# Side-chain swaps in a minibinder for ATP synthase subunit delta

The target is ATP synthase subunit delta from Bacillota.

Target sequence: MLRGAVARRYAQALYEIAQEKNALEAMEQELKGVAEAIEGTRELQKVLYHPQVLPGEKKNLLKALFTDKVSDETLNFLGLVVDKRRENYIAGIAAEFSVLANEARGKVAAEVTTAIEIDEKQKQELVKVASRMAGKEVEPTFGVDPSLIGGVVVRIGSKVIDGSIKTRLATIKSRLMSKTS

Starting binder sequence: SPDDNIDFDAIAERAKGMSPEERRRAYIELLVILFRMRRSGRSGRAARERRRALRRAMAVAAKPLQ

Here is the predicted structure of the unmutated complex.
């Protein structure tokens, strides 16, 4: 997905509108839904990203698909993005909007990668460790990467903790308690 | 549902005679139907066959988009 300064600029603009209207949570869920529909549907991407499909046709398509799923504000914003020929950024804009929304809620993203699948109890324990690391509530994403060779990696912003859950968590906890956040 | 009575293979045949602009409009209408079918949550052999027919019609209509 396309992110960066363009996506951040559009996300910031919508974020300000969402705050003014006290609709941050609602607009975040609406944008997530639109992004997921686009990312999960090659047939939609074929039309939405096609250079020969007119902006008016793309706007009518988005209206036909999403009028009953998003507010008028969100739909008008998507229309603006299409008018500026930035429709390929819609998923990236949704991702940047969620970053802003999490910051507003005092949350931070935590990417937790394990060598094997873990159960819900283990996930909850890792979330607690990640929250302690961050000094605030985390929004976790869990993944499995067998190449970690029996370890776990926790990424929070620029901080990375690499080690096995049992042995390296003890080491990492000691180091984190003695260092700045 | 009005979508239950749509004959997608008949639409595919008519699309072969359509202009590029007409095919594009048909593609967009078929895409809206695809989203409605997904929301219905129907599963099973009959649903899979209808989705396959829908995709065949979309493929014929998509030629100007390729």
């Amino acid at each position: 997905m396309l992110r960066g300064a363009v996506a951040r600029r559009y996300a910031q603009a919508l974020y300000e509108i969402a705050q003014e209207k006290n609709a941050l949570e609602a607009m975040e869920q609406e944008l997530k839904g639109v992004a997921e529909a686009i990312e999960g549907t090659r047939e939609l991407q074929k039309v939405l990203y096609h250079p020969q499909v007119l902006p008016g046709e793309k706007k009518n398509l988005l209206k036909a698909l999403f009028t009953d799923k998003v507010s008028d504000e969100t739909l008008n914003f998507l229309g603006l993005v299409v008018d500026k020929r930035r429709e390929n950024y819609i998923a990236g804009i949704a991702a940047e909007f969620s970053v802003l929304a999490n910051e507003a809620r005092g949350k931070v993203a935590a990417e937790v990668t394990t060598a094997i699948e873990i159960d819900e109890k283990q996930k909850q324990e890792l979330v607690k460790v990640a929250s302690r690391m961050a000094g605030k509530e985390v929004e976790p994403t869990f993944g499995v990467d067998p190449s970690l060779i029996g370890g776990v990696v926790v990424r929070i912003g620029s901080k990375v903790i690499d080690g096995s859950i049992k042995t390296r968590l003890a080491t990492i906890k000691s180091r984190l308690m003695s260092k700045t956040s | 549902s009005p979508d239950d009575n749509i004959d997608f293979d008949a639409i595919a045949e008519r699309a072969k005679g359509m202009s590029p602009e007409e095919r594009r409009r048909a593609y967009i209408e078929l895409l809206v139907i695809l989203f409605r079918m997904r929301r219905s949550g129907r599963s099973g052999r009959a649903a899979r066959e209808r989705r396959r027919a829908l995709r065949r019609a979309m493929a014929v209509a998509a030629k100007p988009l390729q």

All structures and binding outcomes here are computer predictions, not measurements.

## M58Y

Q: Met58, in the binder's third helix, rests against target Glu43. What happens with tyrosine in its place?

A: The swap is predicted to be severely damaging relative to the starting sequence, which remains the working design. The variant has no reliable placement on the target. A rigid ring may not fit where methionine can bend.

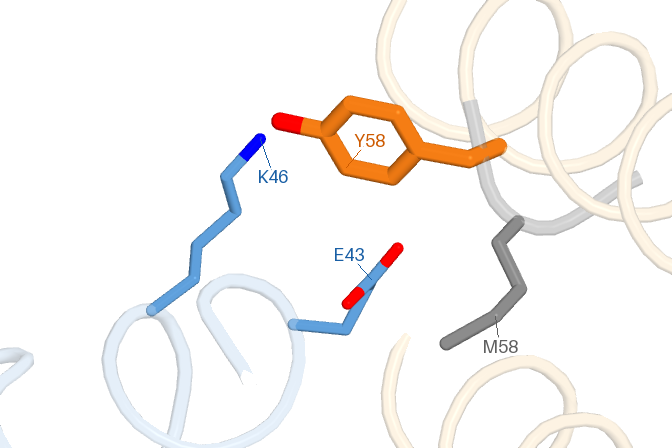
M58Y laid onto the earlier design's pose, with the old side chain gray, the new one orange, and target Glu43 and Lys46 blue. Each close-up shows one of several predicted models, with close polar atoms joined by dashes; only those that persist from model to model count as bonds in the text.

## Y27L

Q: Tyr27, in the binder's second helix, hydrogen-bonds to the backbone of target Glu43 and lies against both Glu43 and Val47. How does leucine compare?

A: Leucine is predicted to be highly damaging, and the binding arrangement becomes uncertain. Though hydrophobic, it offers neither a broad ring nor a hydroxyl, and either loss could matter.

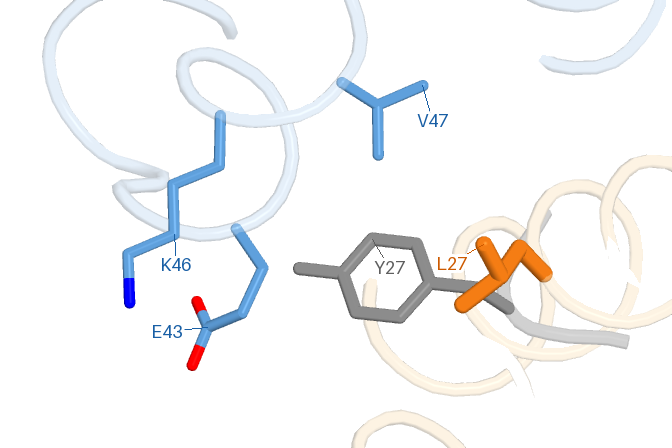
Y27L beside target Glu43, Lys46 and Val47.

## R24A

Q: Binder Arg24, also in the second helix, forms a salt bridge with target Glu57. What does alanine do here?

A: The prediction is strongly damaging, with no dependable model of the complex. Alanine removes a long carbon chain along with the charge, so lost bulk is a possible cause.

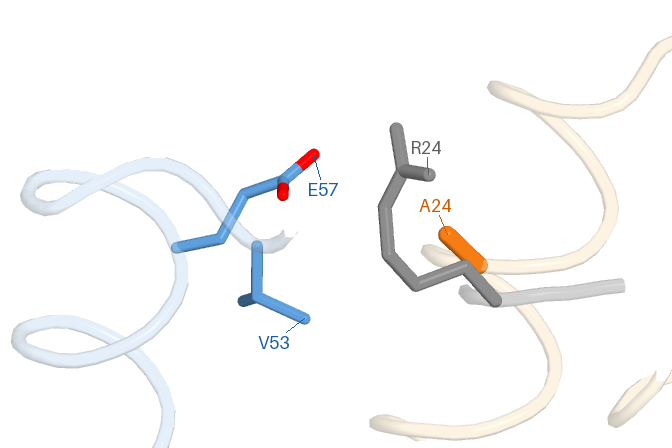
R24A with target Val53 and Glu57.

## R24N

Q: What if the same arginine, paired with target Glu57, becomes asparagine?

A: This too is predicted to be very damaging, and the binder's position is unresolved. A short polar amide is probably a poor substitute for the nonpolar stem of arginine.

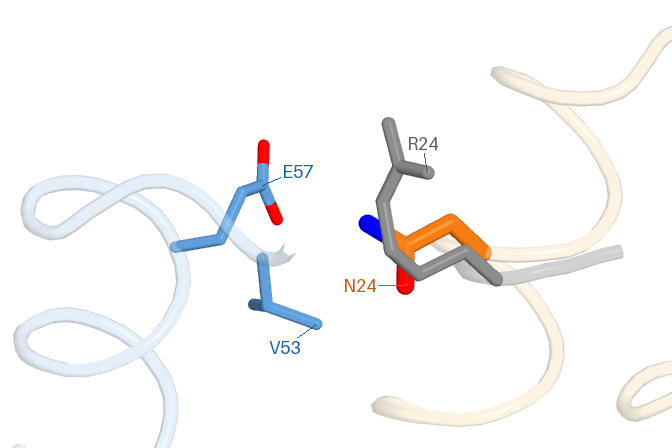
R24N near target Val53 and Glu57.

## Y27A

Q: Binder Tyr27 covers target Glu43 and Val47 and hydrogen-bonds to the Glu43 backbone. How does an alanine variant fare?

A: Alanine is predicted to be severely damaging and yields no trustworthy complex. Together with the leucine result, this suggests that the site needs tyrosine's reach, its hydrogen bond, or both.

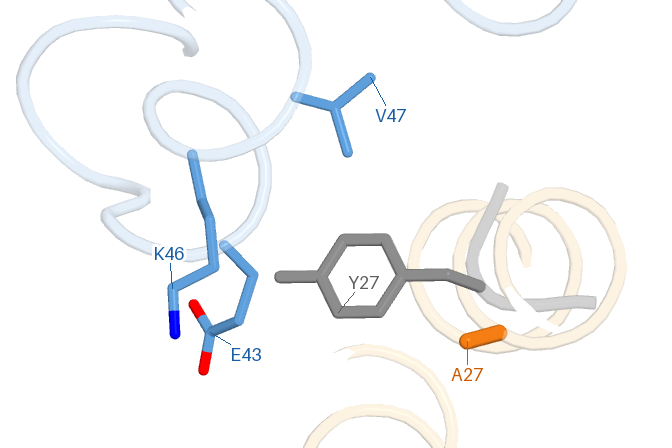
Y27A overlaid on the earlier design's pose, with target Glu43, Lys46 and Val47.

## L34N

Q: Leu34, in the binder's second helix, only grazes target Thr41 and Glu43. What is the effect of asparagine?

A: It is predicted to be damaging, and the variant cannot be placed with confidence. Such light contacts hardly explain the result. Asparagine forms helices less readily than leucine, so the cost may lie within the binder.

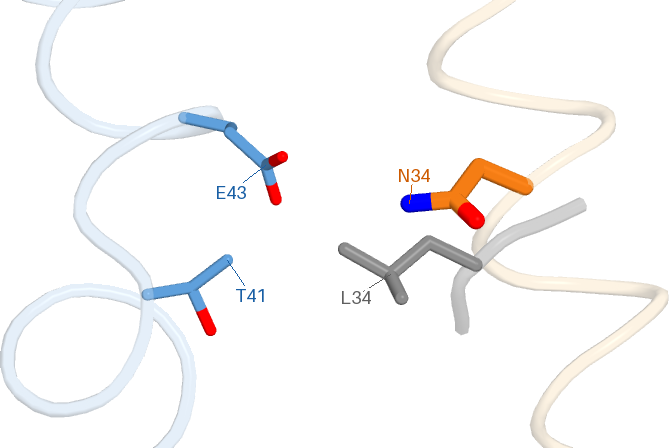
L34N next to target Thr41 and Glu43.

## L31F

Q: Leu31, in the binder's second helix, nestles among target Glu43, Leu44 and Leu61. How is phenylalanine received?

A: A strongly damaging effect is predicted, with no clear binding geometry. Both side chains are hydrophobic, which points to shape: the wide, flat ring may crowd a space that suits leucine.

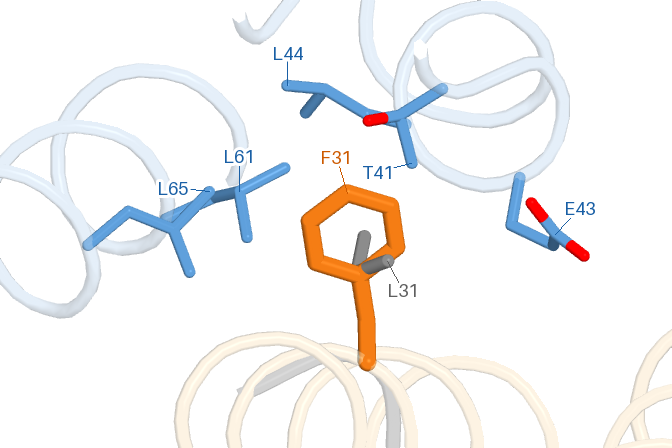
L31F superimposed on the earlier design's pose, with target Thr41, Glu43, Leu44, Leu61 and Leu65.

## F35R

Q: One helical turn along, binder Phe35 contacts target Ala37, Thr41, Leu44 and Leu65. What follows from a swap to arginine?

A: Arginine is predicted to be highly damaging, leaving the docking in doubt. This patch is mostly nonpolar, and burying a charge there in place of an aromatic ring is likely to be costly.

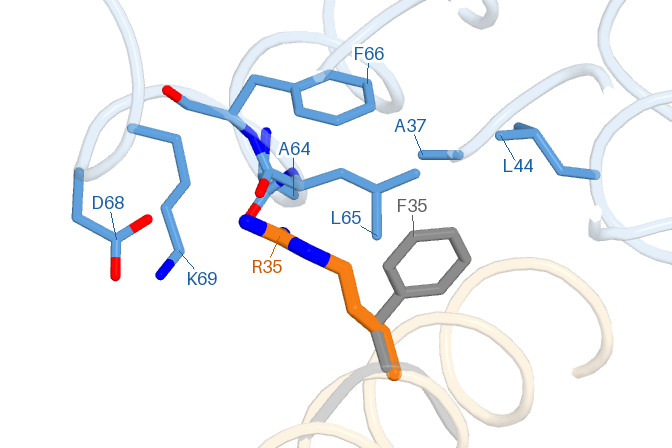
F35R laid onto the earlier design's pose, among target Ala37, Leu44, Ala64, Leu65, Phe66, Asp68 and Lys69.

## L34K

Q: Binder Leu34 sits at the fringe of target Thr41 and Glu43. What changes with lysine?

A: The swap is predicted to be tolerated, about level with the working design, and is not carried forward. Lys34 makes a salt bridge with target Glu43, and binder Val32 meets target Ala64. Meanwhile, binder Arg55 loses its own bridge to Glu43, Tyr27 loses its hydrogen bond, and Phe35 leaves target Ala37. The gains and losses plausibly cancel.

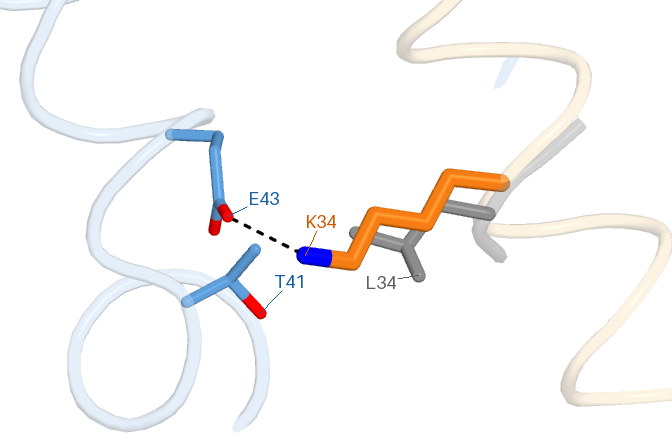
L34K with target Thr41 and Glu43.

## L31M

Q: How does methionine behave in place of binder Leu31, against target Glu43, Leu44 and Leu61?

A: It is predicted to be severely damaging, and no convincing complex emerges. With phenylalanine also disfavored, the site seems to call for leucine's compact, branched shape as well as its hydrophobicity.

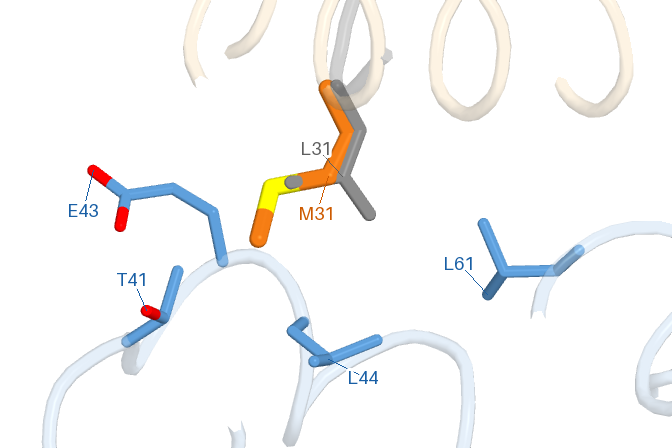
L31M overlaid on the earlier design's pose, with target Thr41, Glu43, Leu44 and Leu61.

## R24H

Q: Suppose histidine replaces binder Arg24, the salt-bridge partner of target Glu57. What results?

A: Histidine is predicted to be damaging, though less so than alanine or asparagine. Its contacts cannot be read reliably, but the ring may preserve some of the bulk that those smaller residues lack.

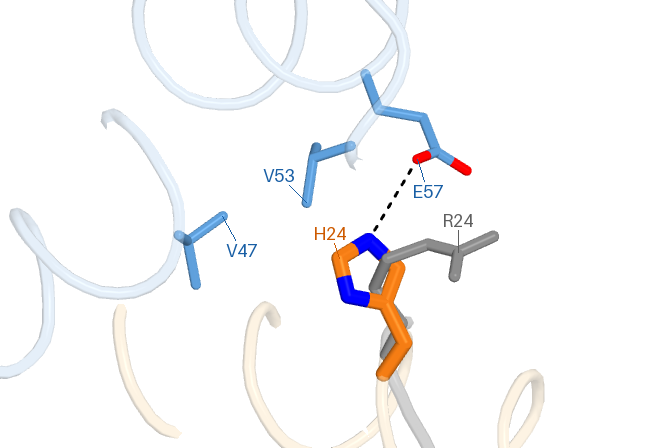
R24H beside target Val47, Val53 and Glu57.

## L34D

Q: What about aspartate at binder position 34, where leucine brushes target Thr41 and Glu43?

A: The predicted effect is damaging, and the binding mode is unclear. Repulsion from target Glu43 may contribute, but neutral asparagine also does poorly. A likelier shared cause is that both short polar residues suit a helix less well than leucine or lysine.

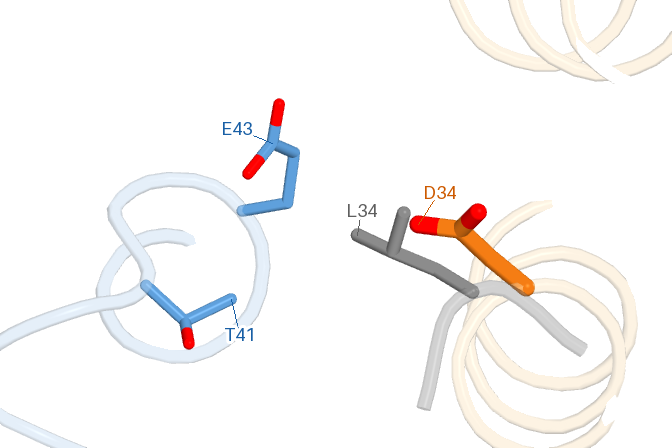
L34D near target Thr41 and Glu43.

## F35L

Q: Binder Phe35 spans target Ala37, Thr41, Leu44 and Leu65. How does leucine serve on this patch?

A: Leucine is predicted to be very damaging, with no well-defined fit to the target. Nonpolar character alone appears insufficient, perhaps because the smaller side chain cannot cover the same surface.

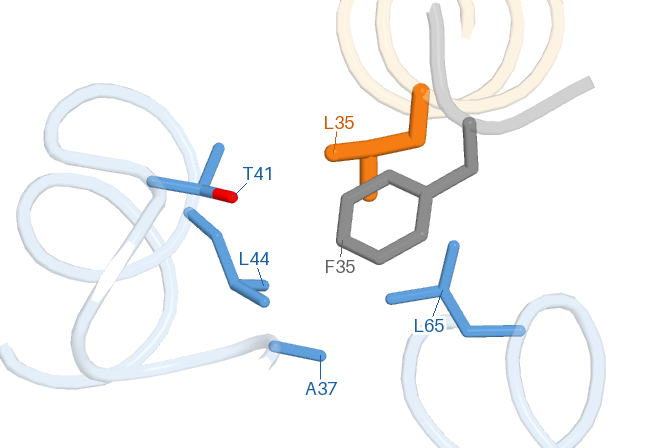
F35L with target Ala37, Thr41, Leu44 and Leu65.

## R39W

Q: Arg39, in the binder's second helix, forms a salt bridge with target Asp68 and lies against target Lys69, which is also positive. What does tryptophan do?

A: Tryptophan is predicted to be strongly advantageous, and this variant becomes the working design. Trp39 settles against target Leu65, Phe66 and Lys69. Added nonpolar contact and relief from charge repulsion probably outweigh the lost salt bridge, although one swap cannot separate the two benefits.

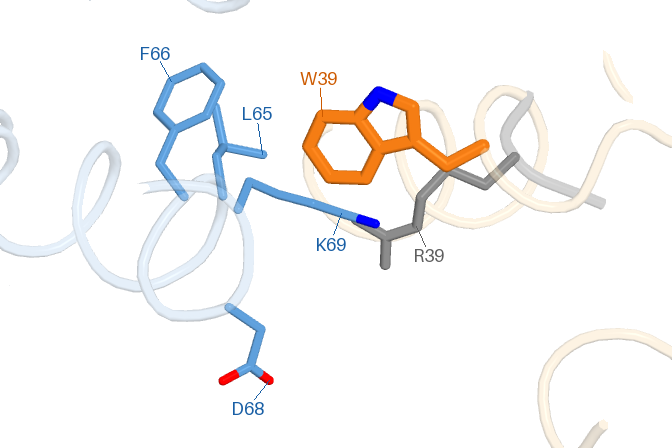
R39W among target Leu65, Phe66, Asp68 and Lys69.

## F35W

Q: With Trp39 in place, binder Phe35 still touches target Ala37, Thr41, Leu44 and Leu65. What if it also becomes tryptophan?

A: Against the new working design, the swap is predicted to be highly damaging. Trp35 keeps target Ala37 and Leu65, reaches Phe66 and hydrogen-bonds to the Leu65 backbone, but gives up Thr41 and Leu44. Binder Trp39 loses target Leu65, while binder Tyr27 and Leu34 pick up target Lys46 and Glu43, respectively. The larger ring seems to ride out of phenylalanine's niche, at a cost the new contacts do not repay.

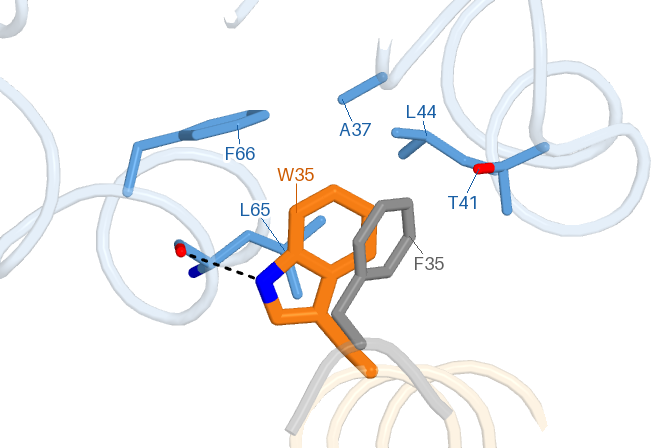
F35W beside target Ala37, Thr41, Leu44, Leu65 and Phe66.

## R24L

Q: Binder Arg24 retains its salt bridge to target Glu57 in the working design. How does leucine fare there?

A: Leucine is predicted to be advantageous and is carried forward with Trp39. Leu24 leans on target Glu57, and binder Val32 gains target Ala64. Binder Ile28, Leu31 and Trp39 lose touch with target Val47, Leu61 and Leu65, respectively, so the contacts alone do not explain the gain.

The salt bridge appears dispensable, at least alongside Trp39. Alanine, asparagine and histidine, all tried without Trp39, may lack the nonpolar bulk that leucine and the stem of arginine provide.

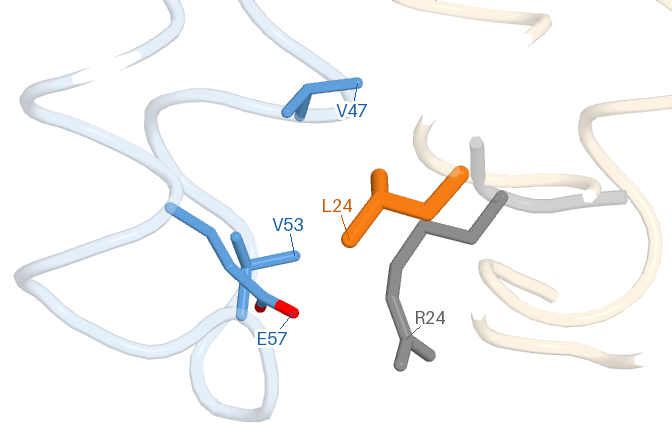
R24L with target Val47, Val53 and Glu57.

## A62G

Q: Ala62, in the binder's third helix, makes only glancing contact with target Lys46. What is the effect of glycine?

A: Glycine is predicted to be tolerated, with essentially no change, and the working design keeps alanine. Gly62 has no consistent target contact. Binder Leu31 and Trp39 regain target Leu61 and Leu65, while binder Leu24 and Val32 part from target Glu57 and Ala64. The alanine methyl group probably contributes little to the interface.

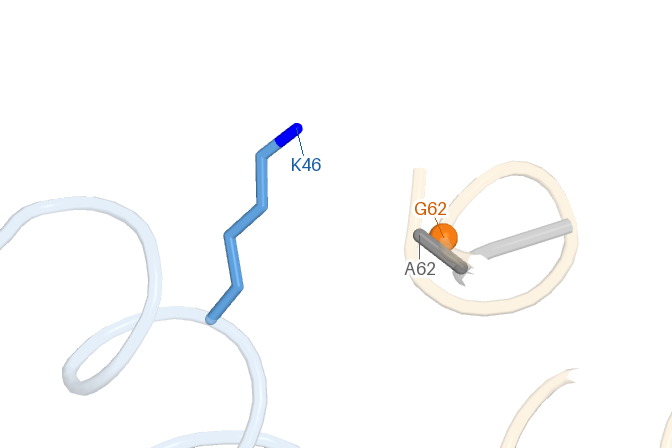
A62G next to target Lys46.

## I28M

Q: Ile28, in the binder's second helix, now rests on target Leu61. What happens with methionine?

A: The swap is predicted to be advantageous and joins the working design. Met28 contacts target Val47, Glu57 and Leu61, and binder Leu31 recovers Leu61 too. Binder Leu24 leaves target Glu57, and binder Val32 leaves target Ala64 and Leu65. A longer, flexible chain likely bridges this part of the target better than branched isoleucine does.

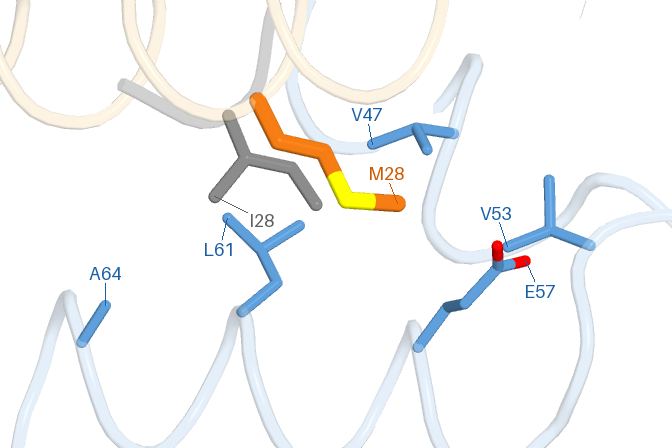
I28M among target Val47, Val53, Glu57, Leu61 and Ala64.

## R24L+I28M+R39W

Q: Which variant comes out best overall?

A: R24L+I28M+R39W does. The combination is predicted to be strongly advantageous over the start, and its interface is modelled with confidence.

Final binder sequence: SPDDNIDFDAIAERAKGMSPEERLRAYMELLVILFRMRWSGRSGRAARERRRALRRAMAVAAKPLQ

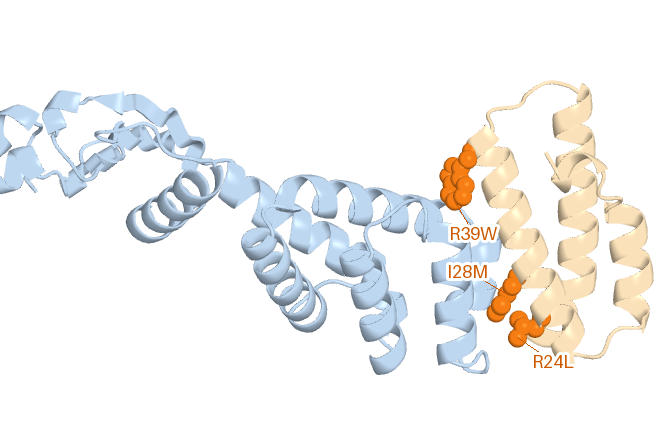
The whole final complex, with the target pale blue, the binder pale orange and the side chains of R24L+I28M+R39W as orange spheres.

## What the target wants from a binder

Q: Which features do the predictions favor?

A: They favor a closely fitted, largely nonpolar face on the binder's second helix. Tyr27 covers target Glu43 and Val47 and hydrogen-bonds to the Glu43 backbone. Leu31 fits among target Glu43, Leu44 and Leu61, and Phe35 spans target Ala37, Thr41, Leu44 and Leu65. Every swap tried at these three positions is predicted to be very damaging.

Around that core, they favor substantial hydrophobic side chains. In the final model, binder Leu24 meets target Val53, Met28 bridges target Val47, Glu57 and Leu61, and Trp39 lies along target Lys69. From the third helix, binder Met58 rests on target Glu43. Other contacts are present but untested by swaps: binder Arg38 hydrogen-bonds to target Thr41, binder Arg55 pairs with target Glu43, and the binder's own Leu65 touches target Lys46, Val47 and His50.

Q: What do they argue against?

A: On the binder, they disfavor small or short polar residues at 24, removal of the tyrosine ring at 27, and even conservative changes of shape at 31 and 35. Arginine at 35, asparagine or aspartate at 34, and tyrosine at 58 also fare poorly. Salt bridges alone are a weak guide to predicted binding here: a new one at 34 brings no net gain, while those at 24 and 39 give way to hydrophobic side chains that do better.